A methionine on one of the target's strands is touched by all three binding loops of the starting nanobody. The target is an IS110 family transposase from Pseudomonadota, possibly just one domain of it.

Target sequence: MFYLGIDVCKKTLDCMLLDTSTGKAKSKSIPNTSAGFVQLLEWLAKQKAPDAHVVLEPTGVYHEPAALALSDAGLTLSLVNPAQARQFAHGLG

Starting nanobody sequence: QVQLQESGGGSVQAGGSLKLSCAASGRTTSFVIMGWFRQAPGQDREFVATILKRFLILYADSVKGRFTISRDNAKNTGYLQMNSLKPEDTAVYYCAASDSVEDYDLNNLDYWGQGTQVTVSS

Structure prediction before any mutation:
């Protein structure tokens, strides 16, 4: 299962892709622009995670273009605030 | 020069609670990943919880629902709230962290603290 966490800033998206089956994660910084959203989708395809579950923290209005682009691409999104951290099970024992 | 120092360990009765802290010092202002691990005598170190940035959180199944990880990036400090403690939670608890890098292994982070003892008596 892949999760994509995005820390949205005015000019950038700081992305972290987590593979919960292996415990491995990868990061990438993408422009917060239409061209950047294409780069993000291409990066997800290269990582074999084109259907990752996206987790975004709302940051005023800066997250709205990215959320729309990813939703239009068919990805599942969850919006969380800093007080409501998302929790995942990891089967280490 | 980065140093992690755990605190808040101690002895409690089963069913009790403890809150561990992990203070970071040095020139790093924030970590991408902070996590907690534990090691009981004669056993391998095991994963307890990790928080990636502020919102991607994983727990070991054995602690899910009882432990809560959090962090305060302004203080460069991580926390582990441990509720409903059991004797099998007895271990040395280690804080670990990694800076922003392209690839991470949540089972082997870059920086480690010295550990703090948690003892839960029945």
């Amino acid at each position: 299962m892949f999760y994509l966490g995005i820390d949205v800033c005015k000019k950038t998206l700081d992305c972290m892709l987590l593979d919960t089956s292996t415990g491995k994660a990868k990061s990438k910084s993408i422009p917060n622009t239409s061209a950047g959203f294409v780069q993000l989708l291409e990066w997800l395809a290269k990582q074999k995670a084109p259907d990752a579950h996206v987790v975004l923290e709302p940051t005023g209005v800066y997250h709205e273009p990215a959320a729309l682009a990813l939703s239009d691409a068919g990805l599942t999104l969850s919006l969380v605030n800093p007080a409501q951290a998302r929790q995942f099970a990891h089967g280490l024992g | 020069q980065v140093q992690l120092q755990e605190s808040g360990g101690g002895s409690v009765q089963a069913g009790g609670s403890l809150k561990l802290s992990c203070a970071a010092s040095g020139r790093t202002t924030s970590f991408v990943i902070m996590g907690w691990f534990r090691q009981a005598p004669g056993q391998d170190r095991e994963f307890v919880a990790t928080i990636l940035k502020r919102f991607l959180i994983l727990y070991a199944d054995s602690v899910k629902g009882r432990f809560t990880i959090s962090r305060d990036n302004a203080k460069n400090t991580g926390y582990l709230q441990m509720n409903s403690l059991k004797p099998e939670d007895t271990a040395v608890y280690y804080c670990a962290a990694s800076d922003s890098v392209e690839d991470y292994d949540l089972n082997n982070l870059d920086y480690w603290g010295q550990g703090t003892q948690v003892t839960v008596s029945s």

Numbering runs sequentially along each chain rather than by an antibody scheme, and every substitution is in the binder. All structures and binding changes here come from computer prediction, not experiment.

The methionine is target Met16, met by binder Val32, Leu52 and Tyr104. The binder's CDR2 loop also reaches the acidic target residues Asp7 and Glu57, while its CDR3 forms backbone hydrogen bonds with target Gly23, Ala25 and Ser27. This design is the initial lead, and each variant is made from and compared with the current lead.

What happens when L56G, D103E and N107D are made together? Predicted affinity falls, and the variant cannot be placed reliably on the target. Binder Leu56 had rested against target Phe88, while binder Asp103 and Asn107 only grazed the surface. Glycine has no side chain to offer that ring, a plausible cost, though the three effects cannot be separated.

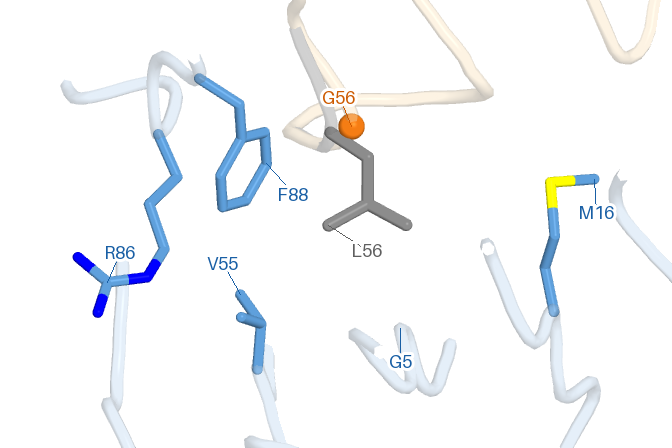
L56G overlaid on the earlier pose near target Met16, Val55 and Phe88, with the old side chain gray, the new one orange and target residues blue. Only one of the repeated predictions is pictured each time, with dashes for its possible hydrogen bonds; the discussion ignores those that don't recur across predictions.

How does a variant with Y59D and Y104R fare? The pair is predicted to be neutral, and the lead stays. Binder Asp59 still touches target Gln87 but loses the backbone hydrogen bond to His90. Binder Arg104 keeps its backbone bond to target Ala25 without the tyrosine's packing on Met16 and Ala25. Binder Val101 now packs against both, which may compensate.

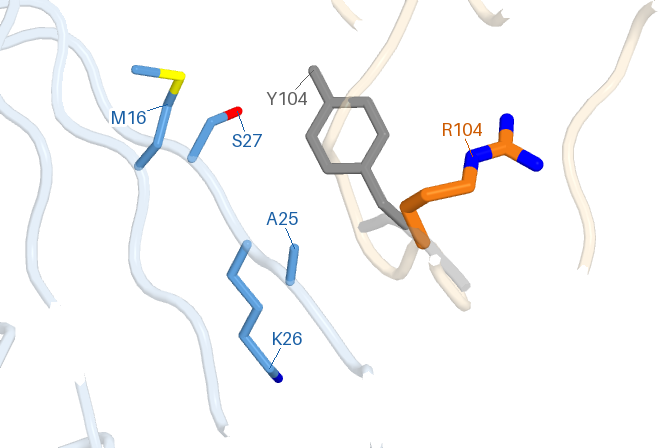
Y104R beside target Met16, Ala25, Lys26 and Ser27.

What is the effect of V32K, S98D and D103E? Predicted affinity rises, and all three are carried forward. Binder Glu103 lies against target Lys26, which the shorter aspartate only brushed, and binder Asn107 gains a hydrogen bond to the backbone of target Thr22. Binder Lys32 loosens the contact with target Met16, and position 98 has no steady contact either way. The longer reach at 103 may help, but D103E was also in the unsuccessful first variant.

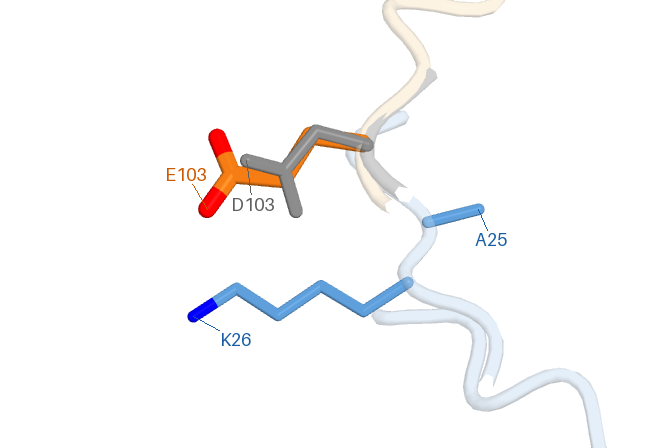
D103E beside target Ala25 and Lys26.

Do L56I, Y59W and L106Y help or hurt? This is a much poorer predicted binder, with no dependable pose. In the lead, binder Leu56 contacts target Leu18 and Phe88, and binder Leu106 contacts Leu18 and Gly23. Binder Tyr59 bonds to the backbone of target His90. The replacements stay largely hydrophobic, so altered branching or added bulk may be the trouble.

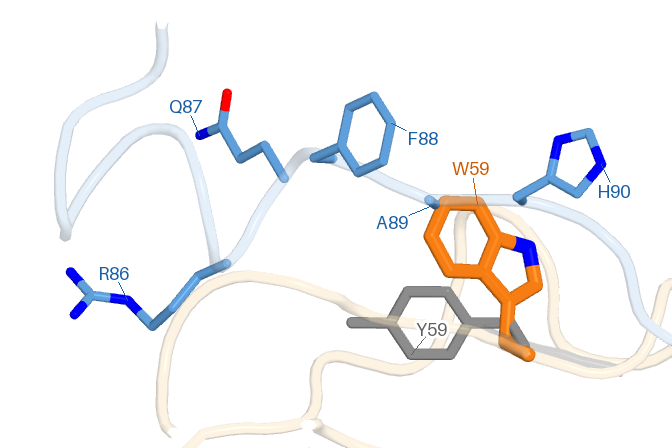
Y59W overlaid on the earlier pose near target Gln87, Phe88, Ala89 and His90.

What about R54H, L56I and L58I, all in CDR2? The set is predicted to be deleterious, and the binding geometry becomes uncertain. Binder Arg54 had formed salt bridges with target Asp7 and Glu57, which a shorter, mostly uncharged histidine is unlikely to reproduce. Both binder leucines had touched target Leu18, and isoleucine, branching closer to the backbone, may fit differently.

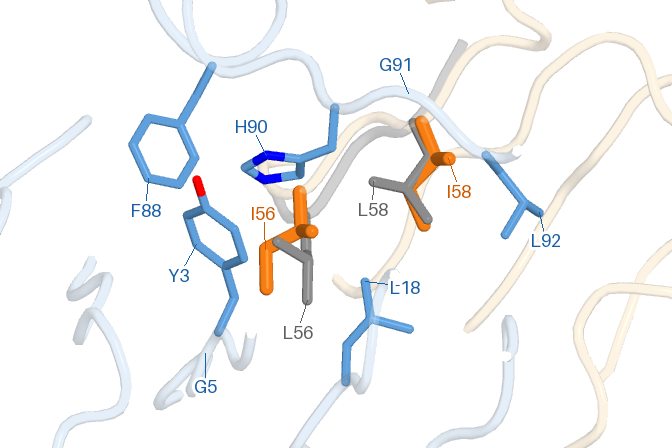
L58I and L56I among target Tyr3, Leu18, Phe88 and Leu92.

How do L58Q and L106F change things? Predicted affinity falls sharply, and no trustworthy pose emerges. Binder Leu58 had sat against target Leu18, His90 and Leu92, a largely nonpolar patch that probably suits a glutamine amide poorly. Phenylalanine also adds bulk where binder Leu106 bonded to the backbone of target Gly23. Either could be responsible.

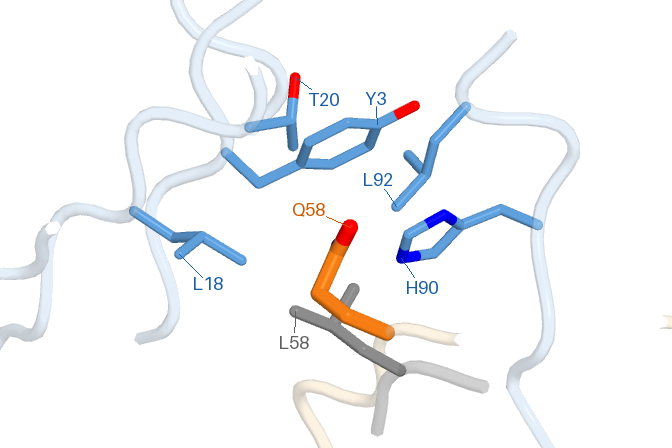
L58Q near target Leu18, His90 and Leu92.

What follows from K53G and D110R? Predicted affinity rises greatly, and both join the lead. Binder position 53 gives up its salt bridge to target Asp7, and the glycine merely skims Met16. Its neighbours gain, however: binder Arg54 packs against target Asp7, binder Leu52 against Leu18, and binder Lys32 against Met16. Removing the lysine may let CDR2 settle closer. Position 110 makes no steady contact before or after, though an indirect contribution is possible.

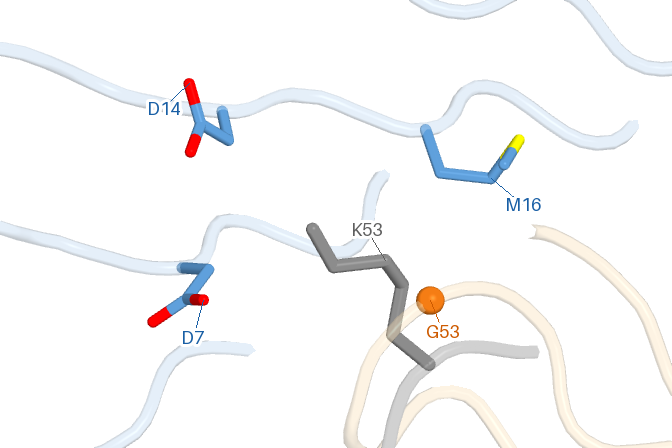
K53G near target Asp7, Asp14 and Met16.

How does the design respond to L52I and Y104L? The result is a far poorer predicted binder. Binder Ile52 keeps target Met16 but loses Leu18. Binder Leu104 retains its packing and backbone bond at target Ala25, yet drops the tyrosine's contacts with Met16 and Lys26 and its hydrogen bond to Ser27. Both new side chains appear to cover less of the target's strands.

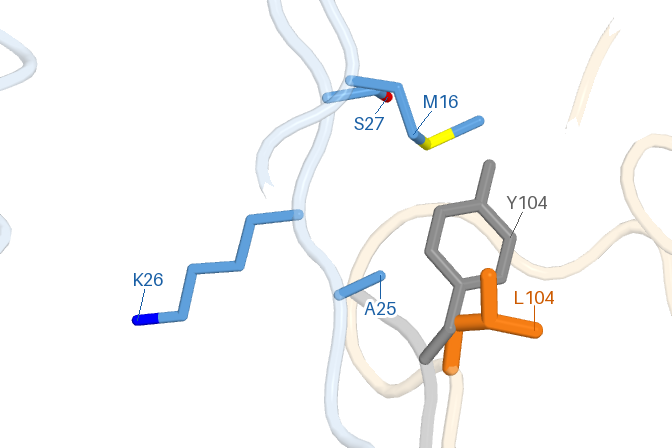
Y104L beside target Met16, Ala25, Lys26 and Ser27.

What do F55W, L56I and L106F do together? They are predicted to be strongly deleterious, and the binder shifts on the target. Binder Trp55 hydrogen bonds to target Asp7 and Glu57 but leaves Val55 and Leu56 of the target. Binder Ile56 trades target Tyr3 for other neighbours, while binder Phe106 moves to target Ala25 and loses the backbone bond to Gly23. The new contacts seem not to repay the displacement.

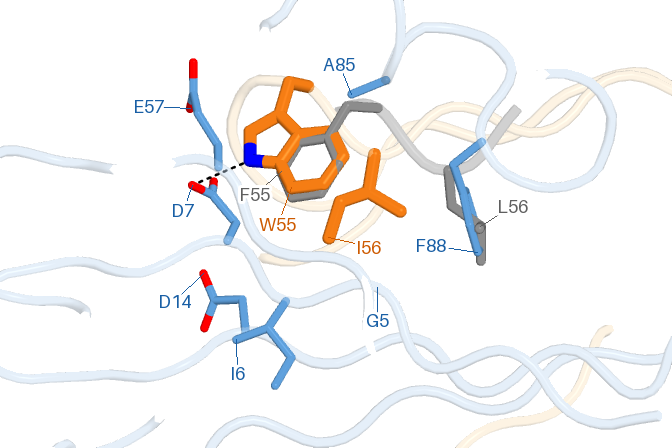
F55W and L56I among target Ile6, Asp7, Glu57, Ala85 and Phe88.

And E102T, D105H and L106Y, all in CDR3? Predicted affinity drops steeply, leaving no credible pose. Binder Glu102 and Leu106 had made backbone bonds to target Ser27 and Gly23, while binder Asp105 lay loosely near Lys24. Such bonds depend on backbone position, which a larger ring at 106 could disturb, although the other substitutions may share the blame.

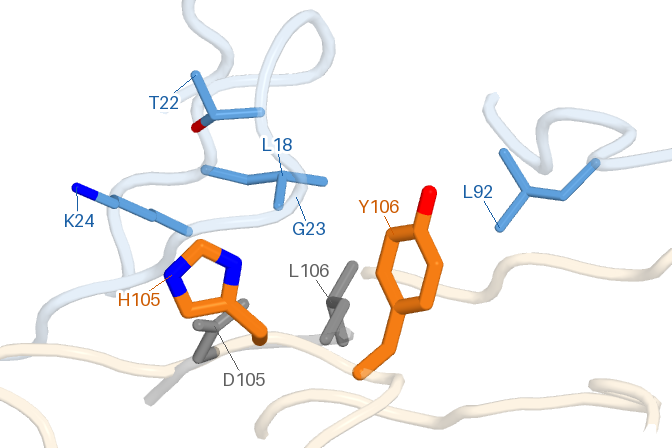
L106Y and D105H near target Thr22, Gly23, Lys24 and Leu92.

Where do L58F and Y104I leave the design? It becomes a poorer predicted binder. Binder Phe58 keeps target Leu18 and adds Tyr3 and Thr20. Binder Ile104, however, holds only target Ala25, and binder Glu102 loses its backbone bond to Ser27. Weaker pairing along CDR3 may outweigh the extra packing in CDR2.

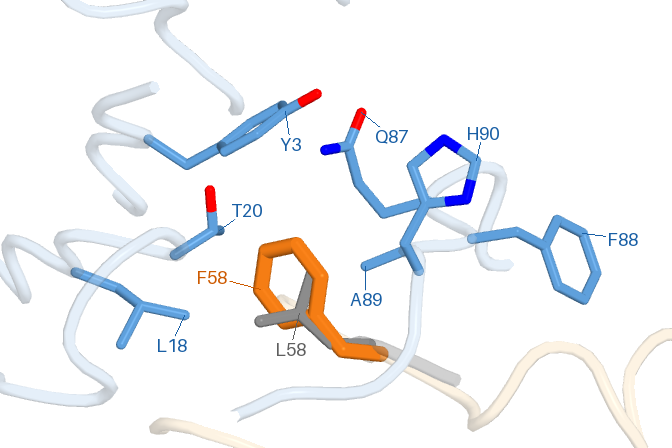
L58F near target Tyr3, Leu18 and Thr20.

What comes of Y104E and L106V? Predicted affinity falls a long way, and the pose is unresolved. Glutamate puts a charge where the ring of binder Tyr104 covered target Met16 and Ala25, and valine shortens the binder side chain beside target Gly23. Both could undermine the backbone pairing, though no new contacts can be read to confirm it.

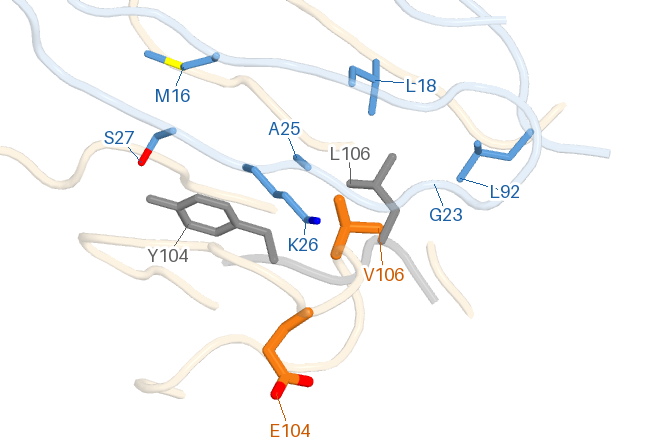
Y104E and L106V near target Met16, Gly23, Ala25 and Ser27.

How do V101P and E102S turn out? The pair is predicted to be beneficial and enters the lead. Both binder positions keep their backbone hydrogen bonds to target Ser27. Elsewhere, binder Leu58 and Leu106 gain packing on target Leu92, while binder Lys32 eases off Met16. Proline may stiffen the loop in a useful shape, but its effect is not separated from the serine's.

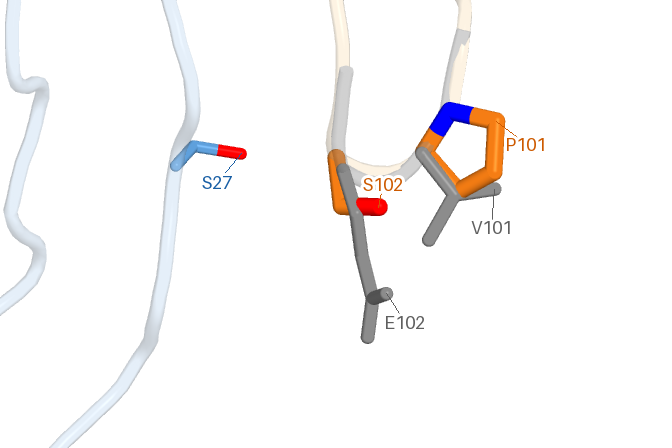
E102S and V101P beside target Ser27.

What is the outcome of R54K, Y104R and L106K? This is a much poorer predicted binder, and its placement is unreliable. Lysine keeps the charge of binder Arg54 but lacks the guanidinium group that met target Asp7. Binder position 106 becomes charged where it had packed on target Leu92. Arginine at 104 was tolerated in an earlier setting, so it cannot simply be assumed to be the cause.

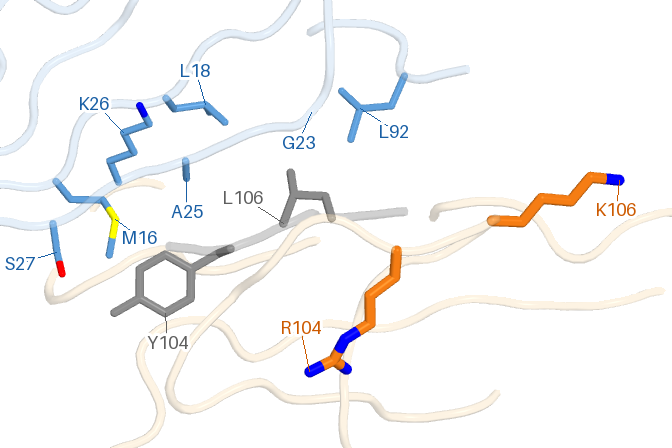
Y104R and L106K overlaid on the earlier pose near target Met16, Gly23, Ala25 and Leu92.

What happens with K32T, F55Y and P101L? Predicted affinity falls. Binder Tyr55 adds a hydrogen bond to target Glu57 but loses the phenylalanine's packing on target Gly5, Val55, Leu56 and Ala85. Binder Thr32 remains marginal, and binder Leu101 keeps the backbone bond to target Ser27. As with tryptophan, a polar group on the ring may pull it from its nonpolar seat, though losing the proline could also matter.

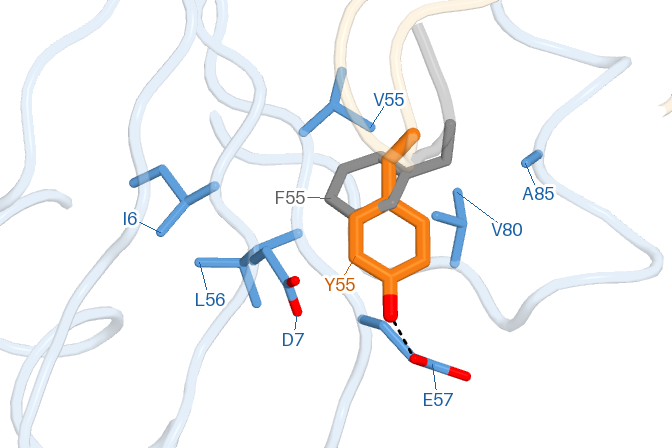
F55Y among target Ile6, Asp7, Val55, Leu56, Glu57 and Ala85.

How do G53R and S102G compare with the current lead? They are predicted to be highly deleterious. Binder Arg53 forms salt bridges with target Asp7 and Asp14 and packs on Met16, but binder Leu56 loses target Gly5, Met16 and Val55. A long side chain at 53 may prop CDR2 away, consistent with the earlier gain when lysine was removed. Binder Gly102 keeps its bond to target Ser27, although it may loosen the loop.

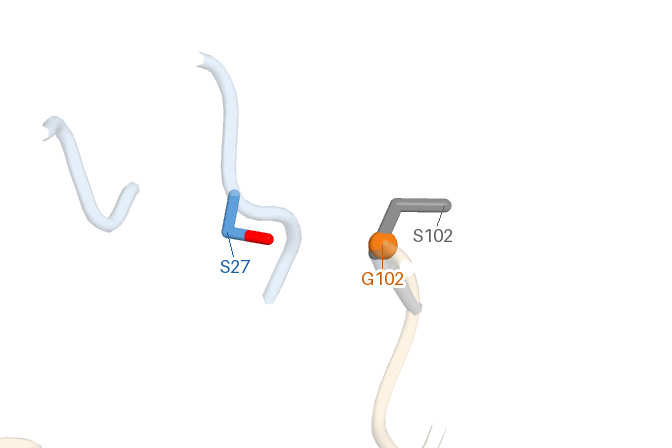
S102G beside target Ser27.

What do T29S and S30G do in CDR1? Predicted affinity is essentially unchanged, and neither is kept. These binder positions have no steady contact with the target before or after, which probably explains why trimming them matters so little.

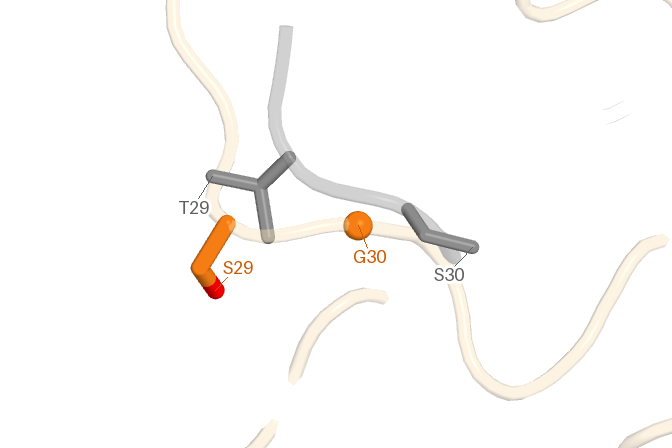
T29S and S30G, with no target residue close enough to be drawn.

What results from S102K and D105E? Predicted affinity falls markedly. Binder Lys102 keeps the backbone bond to target Ser27. Binder Glu105 still touches target Lys24 but loses the aspartate's salt bridge, and binder Asn107 loses its hydrogen bond to target Thr22. The longer acid may be out of register, or the new lysine may be unwelcome so near target Lys26.

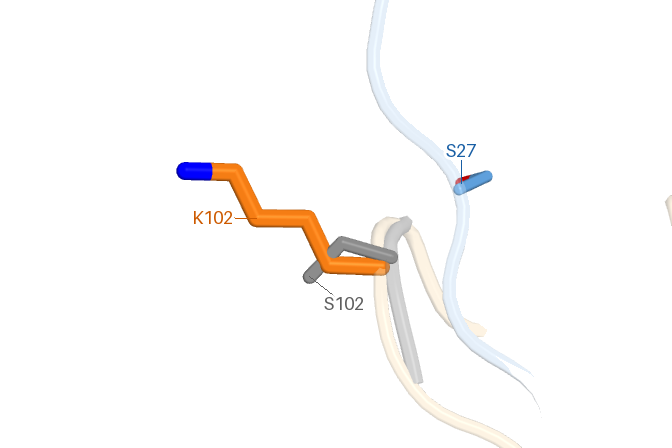
S102K beside target Ser27.

The best design overall is therefore the current lead, carrying V32K, K53G, S98D, V101P, E102S, D103E and D110R. It is a far better predicted binder than the start, although its modelled interface is only moderately confident.

Final nanobody sequence: QVQLQESGGGSVQAGGSLKLSCAASGRTTSFKIMGWFRQAPGQDREFVATILGRFLILYADSVKGRFTISRDNAKNTGYLQMNSLKPEDTAVYYCAADDSPSEYDLNNLRYWGQGTQVTVSS

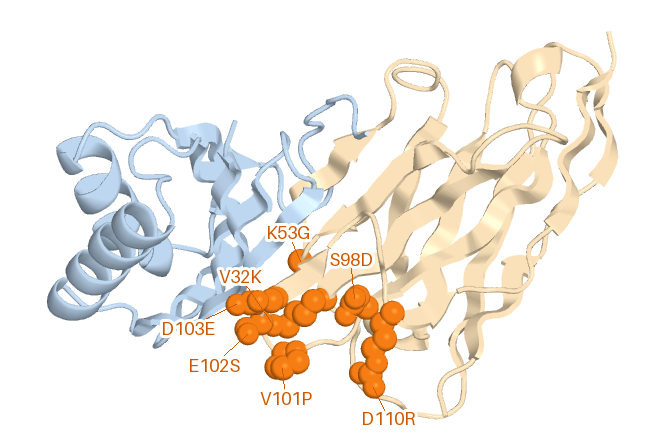
The final complex, with the target pale blue, the binder pale orange and side chains that differ from the start as orange spheres.

The predictions favor a binder that grips this target in two ways, although no substitution was tested alone. In CDR2, they favor close nonpolar packing: binder Phe55 against target Gly5, Ile6 and Val55, and leucines at binder positions 52, 56 and 58 over target Met16, Leu18, Phe88 and Leu92. Binder Arg54 supplies the charge for target Asp7, while glycine at 53 appears to leave room for the loop to settle.

In CDR3, they favor backbone pairing with target Gly23, Ala25 and Ser27. Proline and serine suit binder positions 101 and 102, with Glu103 beside target Lys26 and Asp105 paired with target Lys24. Binder Tyr104 covers target Met16 and Ala25, and binder Leu106 reaches target Leu92; every variant replacing that leucine is a far poorer predicted binder.

The changes to avoid, on this evidence, are long basic side chains at binder position 53, larger or more polar rings at 55, aliphatic or acidic replacements at 104, and even conservative swaps of the interface leucines or Arg54. An added salt bridge or hydrogen bond is not favored when it comes at the cost of the surrounding packing.